# Designing a minibinder against a yippee-like protein

The target is Protein yippee-like from Malassezia, or possibly one domain of it. Its binding site spans strands, loops and a stretch of helix, with hydrophobic side chains lying among charged and polar ones.

Target sequence: MGWNQRVYLNSAQIYVCKNCKTHLATEANVISKDFSGKLGEAYLMWQVVNSEEDEFEEREMRTGKHVVCDIYCSRCRNYVGWKYCYAFLSSERYKEGKYLLEAARLTRSGYDRDDD

Starting binder, 93 residues: GILEEAREKVFRNLPRYVRRFAREYSGSAKNIAYKIAFAMGRALVEQYANELTKRLGGEFSYAEIKEMAQDAAAEILEELVARAVEGLEELAK

In silico complex, binder last:
């Protein structure tokens, strides 16, 4: 049985929850930045840590029907994106098991340019 | 045909999956039903891609046949979920 333990990422480029700074992903986890979520720009990630998954929901998307679960920061419980659980179209199956993170809910940590 | 028989077998096996998953997982009936449907869809694909190869292999590659099996599983996913929910709710009585 696994625990929802907080994970600390050790990387030069880390995406953290904008609200509470909990580590969510590294830049190396990014598959594509050409995605859109509910809040605008979103990033497809092969791995996300420190998230809690909501229940499965069917969602009709421009690319066809999917089953997803929304994901929330495990510390502050803010919505941060979703996990692709199932894709009905064969051309979309590469997304299964991958995560979408809302850029609006992220900030970067550990890089030199910090205009905030 | 073979695909219709495979789909019928999947639905015949559904009560066993319902009992097993109800013991092993917690959460809403709908959430558990999706887990059941995903597991049964994977089983369908694995089990019948090889049988489809025997019938269609001279015409299609294995990858194409596996994709056909995946599409067949996707076509019944929503029905699997609905019937799994029914089975889970009946079991909870």
């Amino acid at each position: 049985m696994g625990w929802n333990q907080r994970v600390y990422l050790n990387s030069a480029q880390i995406y953290v929850c904008k609200n509470c700074k909990t580590h969510l992903a590294t830049e190396a986890n990014v598959i594509s930045k050409d995605f859109s979520g509910k809040l605008g720009e979103a990033y497809l990630m092969w791995q996300v840590v420190n998230s809690e998954e909501d229940e499965f929901e069917e969602r009709e998307m421009r690319t066809g029907k999917h089953v997803v679960c929304d994901i929330y920061c495990s510390r502050c419980r803010n919505y941060v994106g979703w996990k692709y659980c199932y894709a009905f179209l064969s051309s979309e199956r590469y997304k299964e098991g991958k995560y979408l993170l809302e850029a609006a809910r992220l900030t970067r940590s550990g890089y030199d340019r910090d205009d905030d | 045909g073979i695909l219709e028989e495979a789909r019928e077998k999947v639905f015949r096996n559904l009560p066993r999956y319902v009992r097993r998953f109800a013991r092993e997982y917690s959460g809403s009936a709908k959430n558990i039903a999706y887990k059941i449907a995903f597991a049964m869809g994977r089983a369908l694909v694995e089990q019948y891609a090889n049988e489809l190869t025997k019938r269609l292999g001279g015409e299609f590659s294995y990858a194409e046949i596996k994709e056909m099996a995946q599409d067949a599983a996707a076509e019944i996913l929503e029905e699997l979920v609905a019937r799994a929910v029914e089975g889970l709710e009946e079991l909870a009585k």

The binder's helix 2 lies against the target around Phe56, Val67 and Cys85, while helix 3 runs past the target's Tyr86, Phe88, Ser90 and Arg93. All structures and changes in binding here are computed, and none has been checked by experiment. Each variant is compared with its parent, the best design so far.

## 1. Positions 70 and 78

What happens with asparagine in place of Gln70 and alanine in place of Glu78? Gln70 rests on the target's Arg93. Glu78 forms a salt bridge with target Lys65, touches target Phe88 and sits near the like charge of target Glu58.

Predicted affinity is lower, so the starting design remains the parent. Asn70 still reaches Arg93, but Ala78 makes no lasting contact. Losing the salt bridge and packing may outweigh any relief from repulsion.

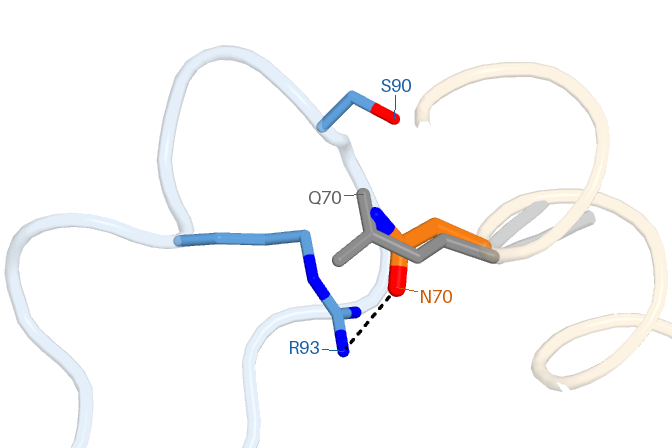
Asparagine in place of Gln70 near target Ser90 and Arg93, with the old side chain gray, the new one orange and target residues blue. Each close-up shows one of several predicted models, with close polar atoms joined by dashes; the description keeps to bonds found in a majority of the models.

## 2. Positions 73 and 77

How does the binder fare with phenylalanine in place of both Ala73 and Leu77? Ala73 only grazes the target's Tyr86, while Leu77 lies against Tyr86 and Phe88.

Predicted affinity is higher, and both swaps carry forward. Phe73 packs against Tyr86, and Phe77 adds target Val67 to the leucine's partners, though binder Ser28 loses a hydrogen bond to target Glu55. The larger rings probably cover the hydrophobic patch more fully, but their separate contributions are unknown.

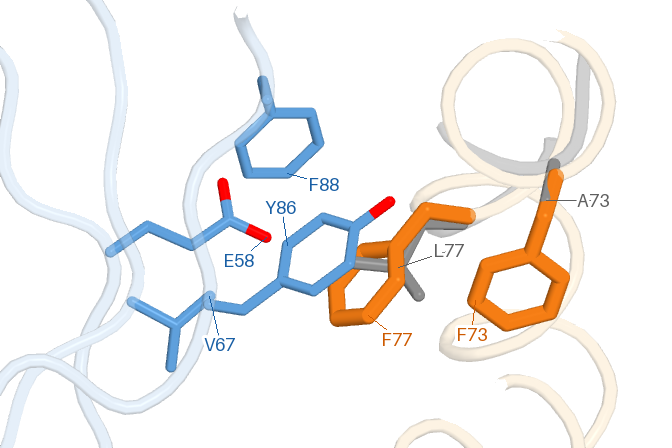
Phenylalanine in place of Leu77 and Ala73, with target Val67, Tyr86 and Phe88.

## 3. Positions 70 and 74

What follows from asparagine in place of Gln70 and lysine in place of Ala74? Gln70 leans on target Arg93, and Ala74 just brushes target Tyr86, Phe88 and Arg93.

Predicted affinity is much lower, and the parent stays. Lys74 gains contacts, including a salt bridge to target Glu96 and a hydrogen bond to target Ala87's backbone, but brings positive charge close to Arg93. Asn70 hardly reaches Arg93, while binder Asn31, Phe73 and Phe77 lose packing against target Phe56, Tyr86 and Val67, respectively. New salt bridges, here and elsewhere, apparently cannot repay the disturbed fit.

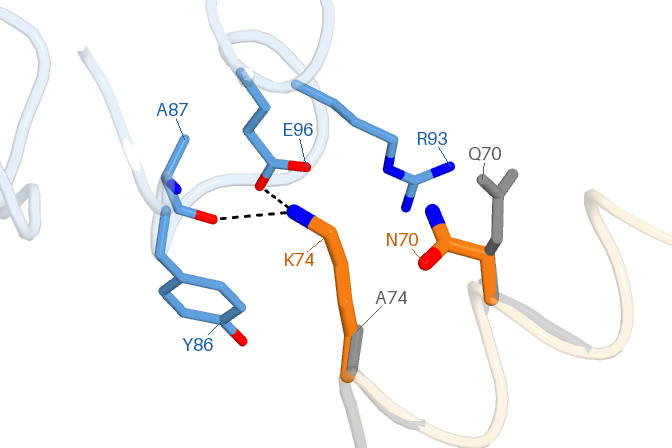
Lysine in place of Ala74 and asparagine in place of Gln70 near target Tyr86, Arg93 and Glu96, with the parent laid onto the new pose.

## 4. Positions 30 and 59

What does arginine do in place of both Lys30 and Glu59? Neither original residue has a consistent contact with the target.

The variant has higher predicted affinity and becomes the parent. Arg30 hydrogen-bonds to the backbone of target Phe56, while Arg59 finds no partner on the target. The new bond is a plausible cause, although the added positive charge could also matter.

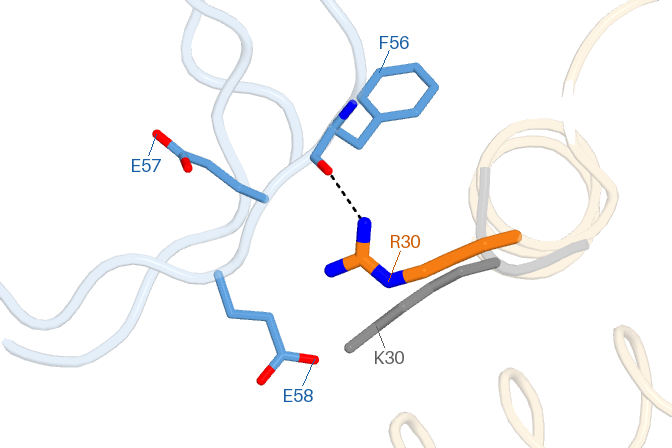
Arginine in place of Lys30, beside target Phe56, Glu57 and Glu58.

## 5. Positions 31 and 77

What if lysine stands in place of both Asn31 and Phe77? Asn31 touches target Glu55 and Phe56 and hydrogen-bonds to the latter's backbone. Phe77 covers target Val67, Tyr86 and Phe88.

Predicted affinity is far lower, and neither swap is kept. No reliable binding arrangement emerges, so new contacts cannot be read. Burying a charge against the hydrophobic patch is one likely cost.

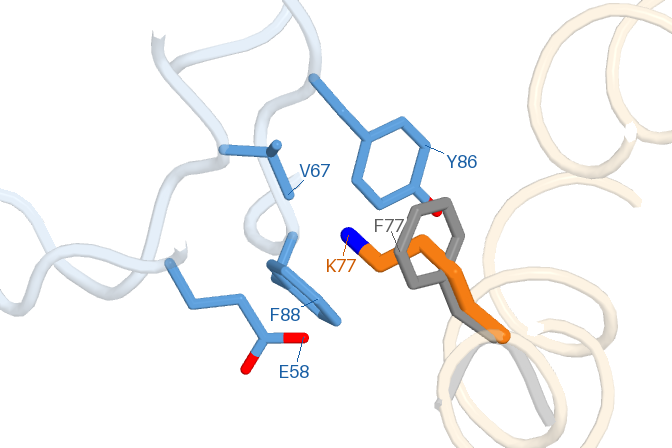
Lysine in place of Phe77, laid onto the parent's pose near target Val67, Tyr86 and Phe88.

## 6. Positions 71 and 77

What comes of serine in place of Asp71 and methionine in place of Phe77? In this parent, Asp71 forms a salt bridge with target Arg93, and Phe77 sits on target Val67, Tyr86 and Phe88.

The parent stays, as predicted affinity is much lower. Ser71 scarcely meets Arg93, and Met77 misses Val67. Binder Glu67 takes up a salt bridge with Arg93 but stops packing against target Ser90. Either the lost ring or the rearranged charges could be responsible.

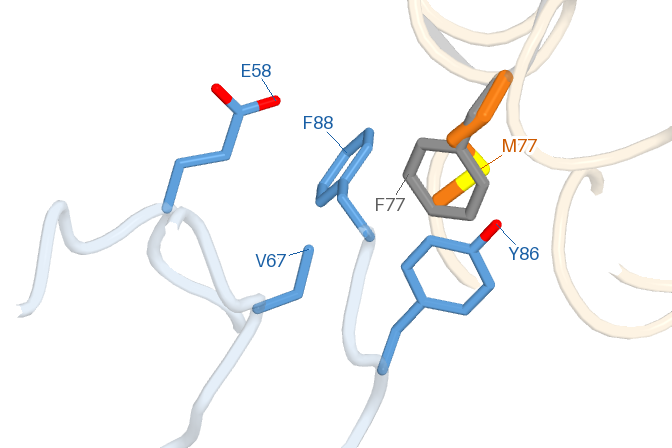
Methionine in place of Phe77, with target Val67, Tyr86 and Phe88.

## 7. Positions 34 and 78

How do arginine in place of Tyr34 and tyrosine in place of Glu78 affect the design? Tyr34 lies against target Phe56, Glu58 and Val67 and hydrogen-bonds to Glu58. Glu78 pairs with target Lys65 and touches target Phe88.

Predicted affinity is far lower, and the variant is dropped. The binder cannot be placed with confidence. Arginine might seem a natural partner for Glu58, but it probably replaces the ring's packing poorly, and tyrosine at 78 cannot form a salt bridge.

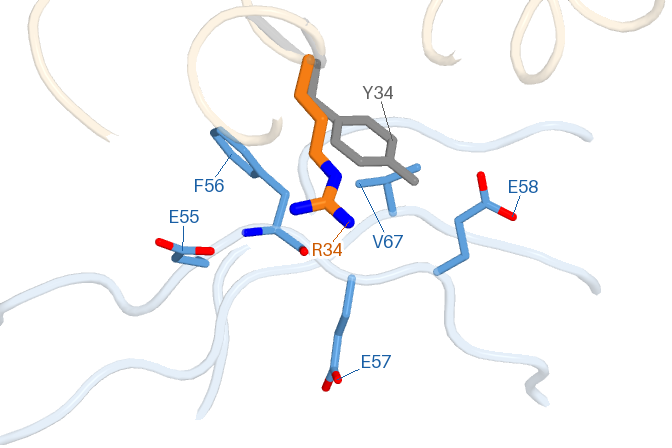
Arginine in place of Tyr34, laid onto the parent's pose near target Phe56, Glu58 and Val67.

## 8. Positions 30 and 67

What is the effect of tyrosine in place of Arg30 and lysine in place of Glu67? Arg30 bonds to target Phe56's backbone, and Glu67 both touches and hydrogen-bonds to target Ser90.

This pair gives lower predicted affinity and is set aside. Tyr30 has no stable contact, and Lys67 touches Serine 90 of the target without bonding to it. The missing hydrogen bonds may explain the decline.

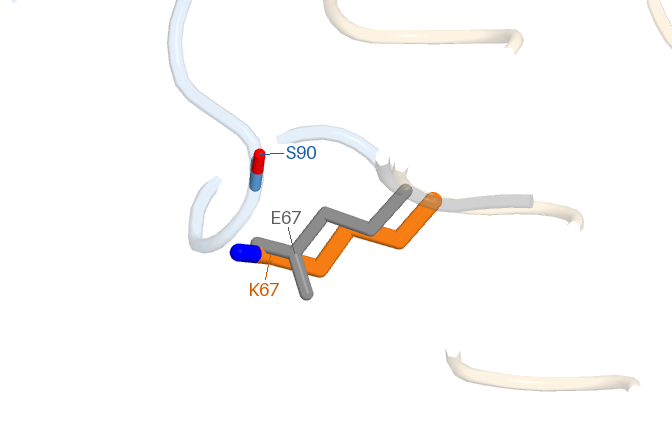
Lysine in place of Glu67, beside target Ser90.

## 9. Positions 30 and 67 again

What about leucine in place of Arg30 and methionine in place of Glu67? The parent's residues hydrogen-bond to the target's Phe56 backbone and Ser90, respectively.

Predicted affinity is much lower, leaving the parent unchanged. Neither new side chain holds a target contact. Binder Gln70 also leaves target Arg93, and binder Glu78 loses its salt bridge to target Lys65, suggesting that the interface loosens beyond the swapped positions.

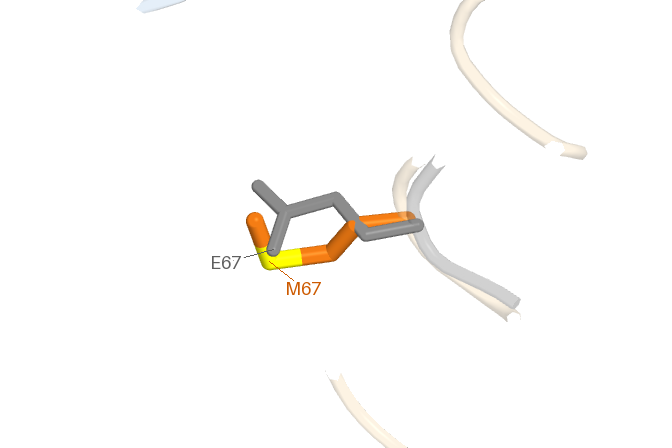
Methionine in place of Glu67, with the parent laid onto the new pose and no target residue close enough to draw.

## 10. Positions 31 and 70

How does the design respond to lysine in place of Asn31 and glutamate in place of Gln70? Asn31 contacts target Glu55 and Phe56, including the backbone hydrogen bond, and Gln70 rests on target Arg93.

Predicted affinity is far lower, so both swaps are discarded. Glu70 touches target Leu89 and hydrogen-bonds to target Ser90, but binder Glu67 loses its hold on that serine. Lys31 only skims Phe56, and binder Glu78's salt bridge to target Lys65 disappears. The new bonds seem a poor trade for those lost.

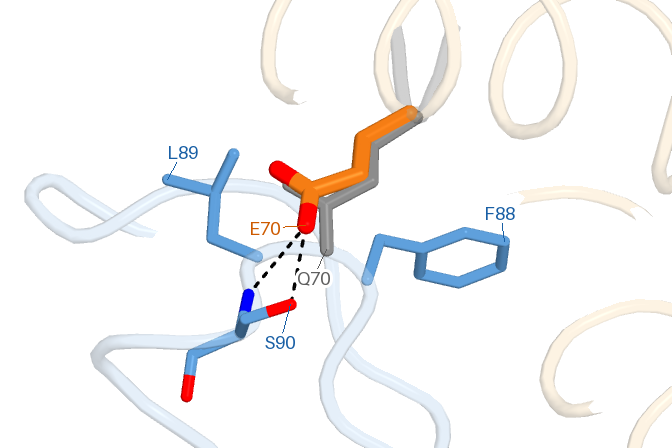
Glutamate in place of Gln70 near target Phe88, Leu89 and Ser90, with the parent laid onto the new pose.

## 11. Positions 67 and 78

What happens with lysine in place of both Glu67 and Glu78? Glu67 hydrogen-bonds to target Ser90. Glu78 touches target Phe88 and lies near both the target's positive Lys65 and its negative Glu58.

The charge reversals leave predicted affinity lower, and the parent stands. Lys67 hardly touches Ser90, and Lys78 faces Lys65 with a like charge, probably turning attraction into repulsion. Binder Asn31 also loses its backbone hydrogen bond to the target, and binder Asp71 its salt bridge.

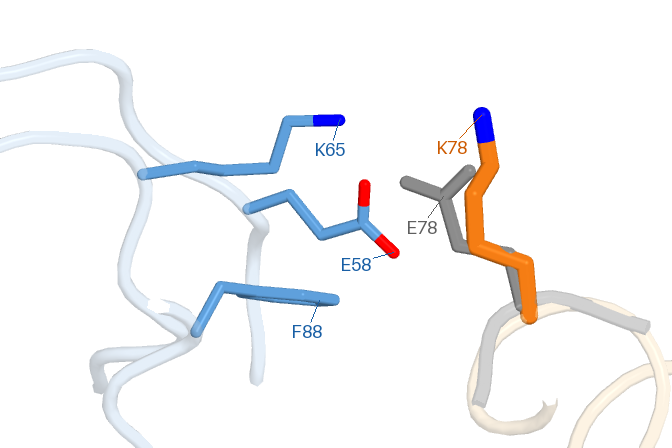
Lysine in place of Glu78, with target Glu58, Lys65 and Phe88.

## 12. Positions 31 and 38

What does isoleucine do in place of both Asn31 and Phe38? Asn31 meets target Glu55 and Phe56, while Phe38 spans target Phe56, Val67, Cys85 and Tyr86.

Predicted affinity is much lower, and the swaps are not kept. Ile31 retains only Glu55, and Ile38 only Phe56. Isoleucine's side chain cannot make asparagine's hydrogen bond, and it is probably too short to reach across the patch from position 38.

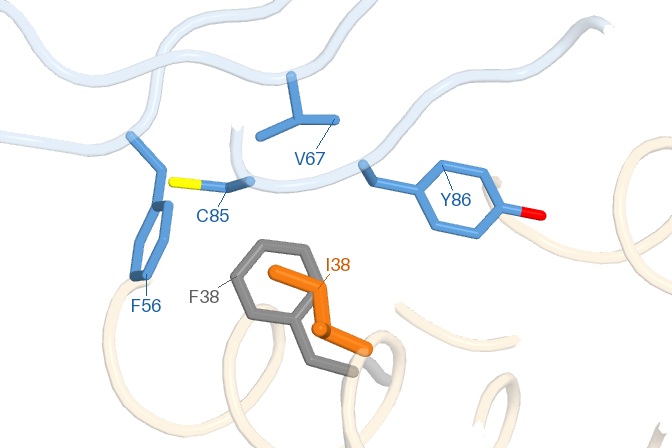
Isoleucine in place of Phe38, with target Phe56, Val67, Cys85 and Tyr86.

## 13. Positions 30 and 31

What results from leucine in place of Arg30 and glutamine in place of Asn31? Both original residues hydrogen-bond to the backbone of target Phe56.

With predicted affinity lower, the parent is retained. Gln31 preserves asparagine's packing and hydrogen bond, whereas Leu30 makes no lasting contact. Losing arginine's bond is the likelier cause, though neither swap is tested alone.

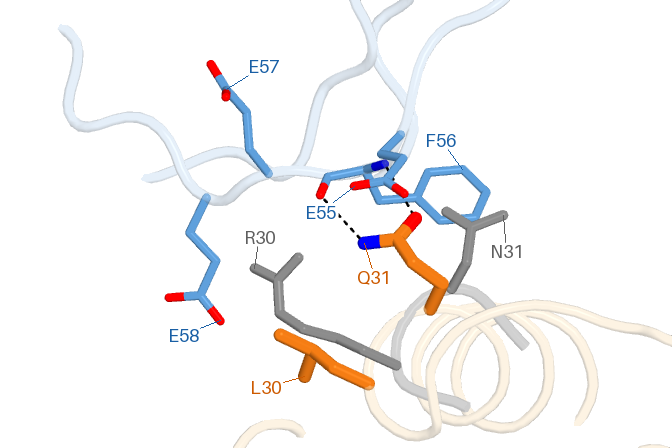
Glutamine in place of Asn31 and leucine in place of Arg30, near target Glu55 and Phe56.

## 14. Positions 38 and 42

How does the binder fare with methionine in place of Phe38 and aspartate in place of Arg42? Phe38 contacts target Phe56, Val67, Cys85 and Tyr86, while Arg42 has no regular partner on the target.

Predicted affinity is higher, and this variant becomes the parent. Met38 keeps Phe56, Cys85 and Tyr86 but loses Val67, and Asp42 makes no steady contact. The contacts do not explain the gain. Flexible methionine may fit more easily, or the charge change may help.

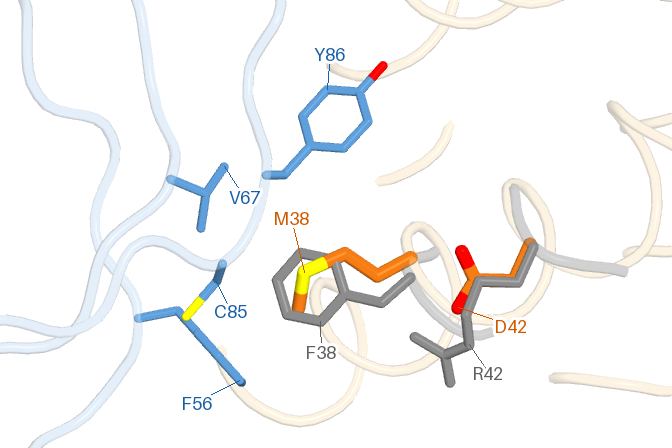
Methionine in place of Phe38 and aspartate in place of Arg42, with target Phe56, Val67, Cys85 and Tyr86.

## 15. Positions 30 and 77

What follows from glutamate in place of Arg30 and tyrosine in place of Phe77? Arg30 bonds to target Phe56's backbone, and Phe77 lies on target Val67, Tyr86 and Phe88.

Predicted affinity is far lower, and the parent stays. The modelled complex is too uncertain to give contacts. Glutamate cannot donate a hydrogen bond as arginine does and may be repelled by nearby target glutamates, while tyrosine's hydroxyl may be costly to bury.

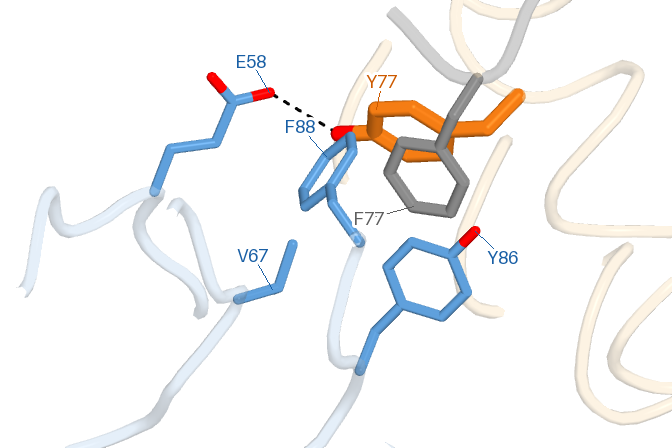
Tyrosine in place of Phe77, with target Val67, Tyr86 and Phe88.

## 16. Positions 71 and 77

What if alanine stands in place of Asp71 and aspartate in place of Phe77? Asp71 now only brushes target Ser90 and Arg93, while Phe77 still covers target Val67, Tyr86 and Phe88.

The variant has much lower predicted affinity and is dropped. It settles into no dependable pose. Putting a short, charged side chain against the hydrophobic patch is probably the more damaging change.

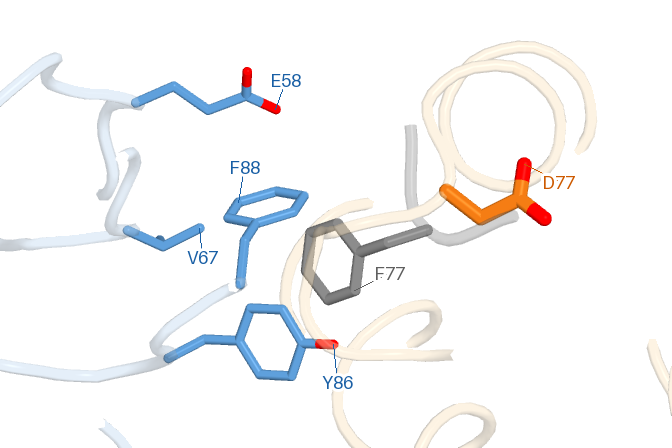
Aspartate in place of Phe77, laid onto the parent's pose near target Val67, Tyr86 and Phe88.

## 17. Positions 34 and 38

What comes of aspartate in place of Tyr34 and phenylalanine in place of Met38? Tyr34 packs against target Phe56, Glu58 and Val67 and bonds to Glu58. Met38 touches target Phe56, Cys85 and Tyr86.

Predicted affinity is far lower, so the parent stands. No trustworthy pose is found. Since earlier parents accommodate Phe38, suspicion falls on Asp34, which removes a ring and would put negative charge beside Glu58.

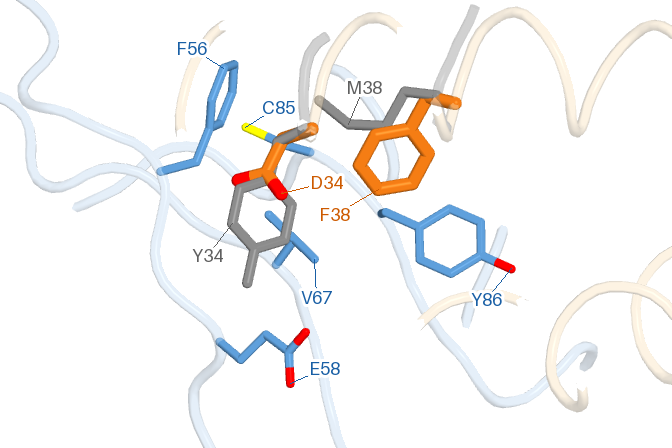
Aspartate in place of Tyr34 and phenylalanine in place of Met38, laid onto the parent's pose near target Phe56, Glu58 and Tyr86.

## The final design and what this target wants

The best design is variant 14, with a confidently modelled interface and much higher predicted affinity than the start. It carries Phe73 and Phe77 from variant 2, Arg30 and Arg59 from variant 4, and its own Met38 and Asp42.

Final sequence: GILEEAREKVFRNLPRYVRRFAREYSGSARNIAYKIAMAMGDALVEQYANELTKRLGGRFSYAEIKEMAQDAFAEIFEELVARAVEGLEELAK

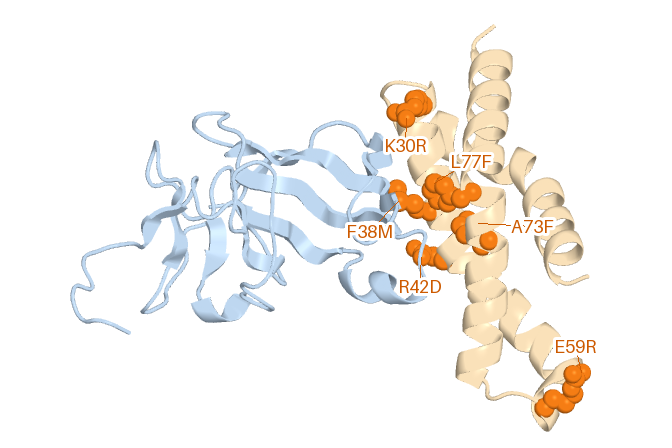
The final complex, with the target pale blue, the binder pale orange and side chains that differ from the start as orange spheres.

The predictions favor broad hydrophobic coverage of the target's Phe56, Val67, Cys85, Tyr86 and Phe88. The binder supplies it mainly through rings at Tyr34, Phe73 and Phe77 and a long nonpolar side chain at Met38, with small Ala74 fitting against Phe88.

Around that patch, they favor specific polar partners. Binder Arg30 and Asn31 hydrogen-bond to target Phe56's backbone, Tyr34 bonds to target Glu58, and Glu78 pairs with target Lys65. Binder Glu67 and Gln70 rest against target Ser90 and Arg93.

Because the swaps come in pairs, lessons about single positions remain inferences. With that caution, the predictions favor avoiding charge at binder positions 34 and 77, lysine at 31, 67, 74 or 78, and a short, branched side chain at 38. They also favor keeping Arg30 and Phe77, since every variant that replaces either has lower predicted affinity.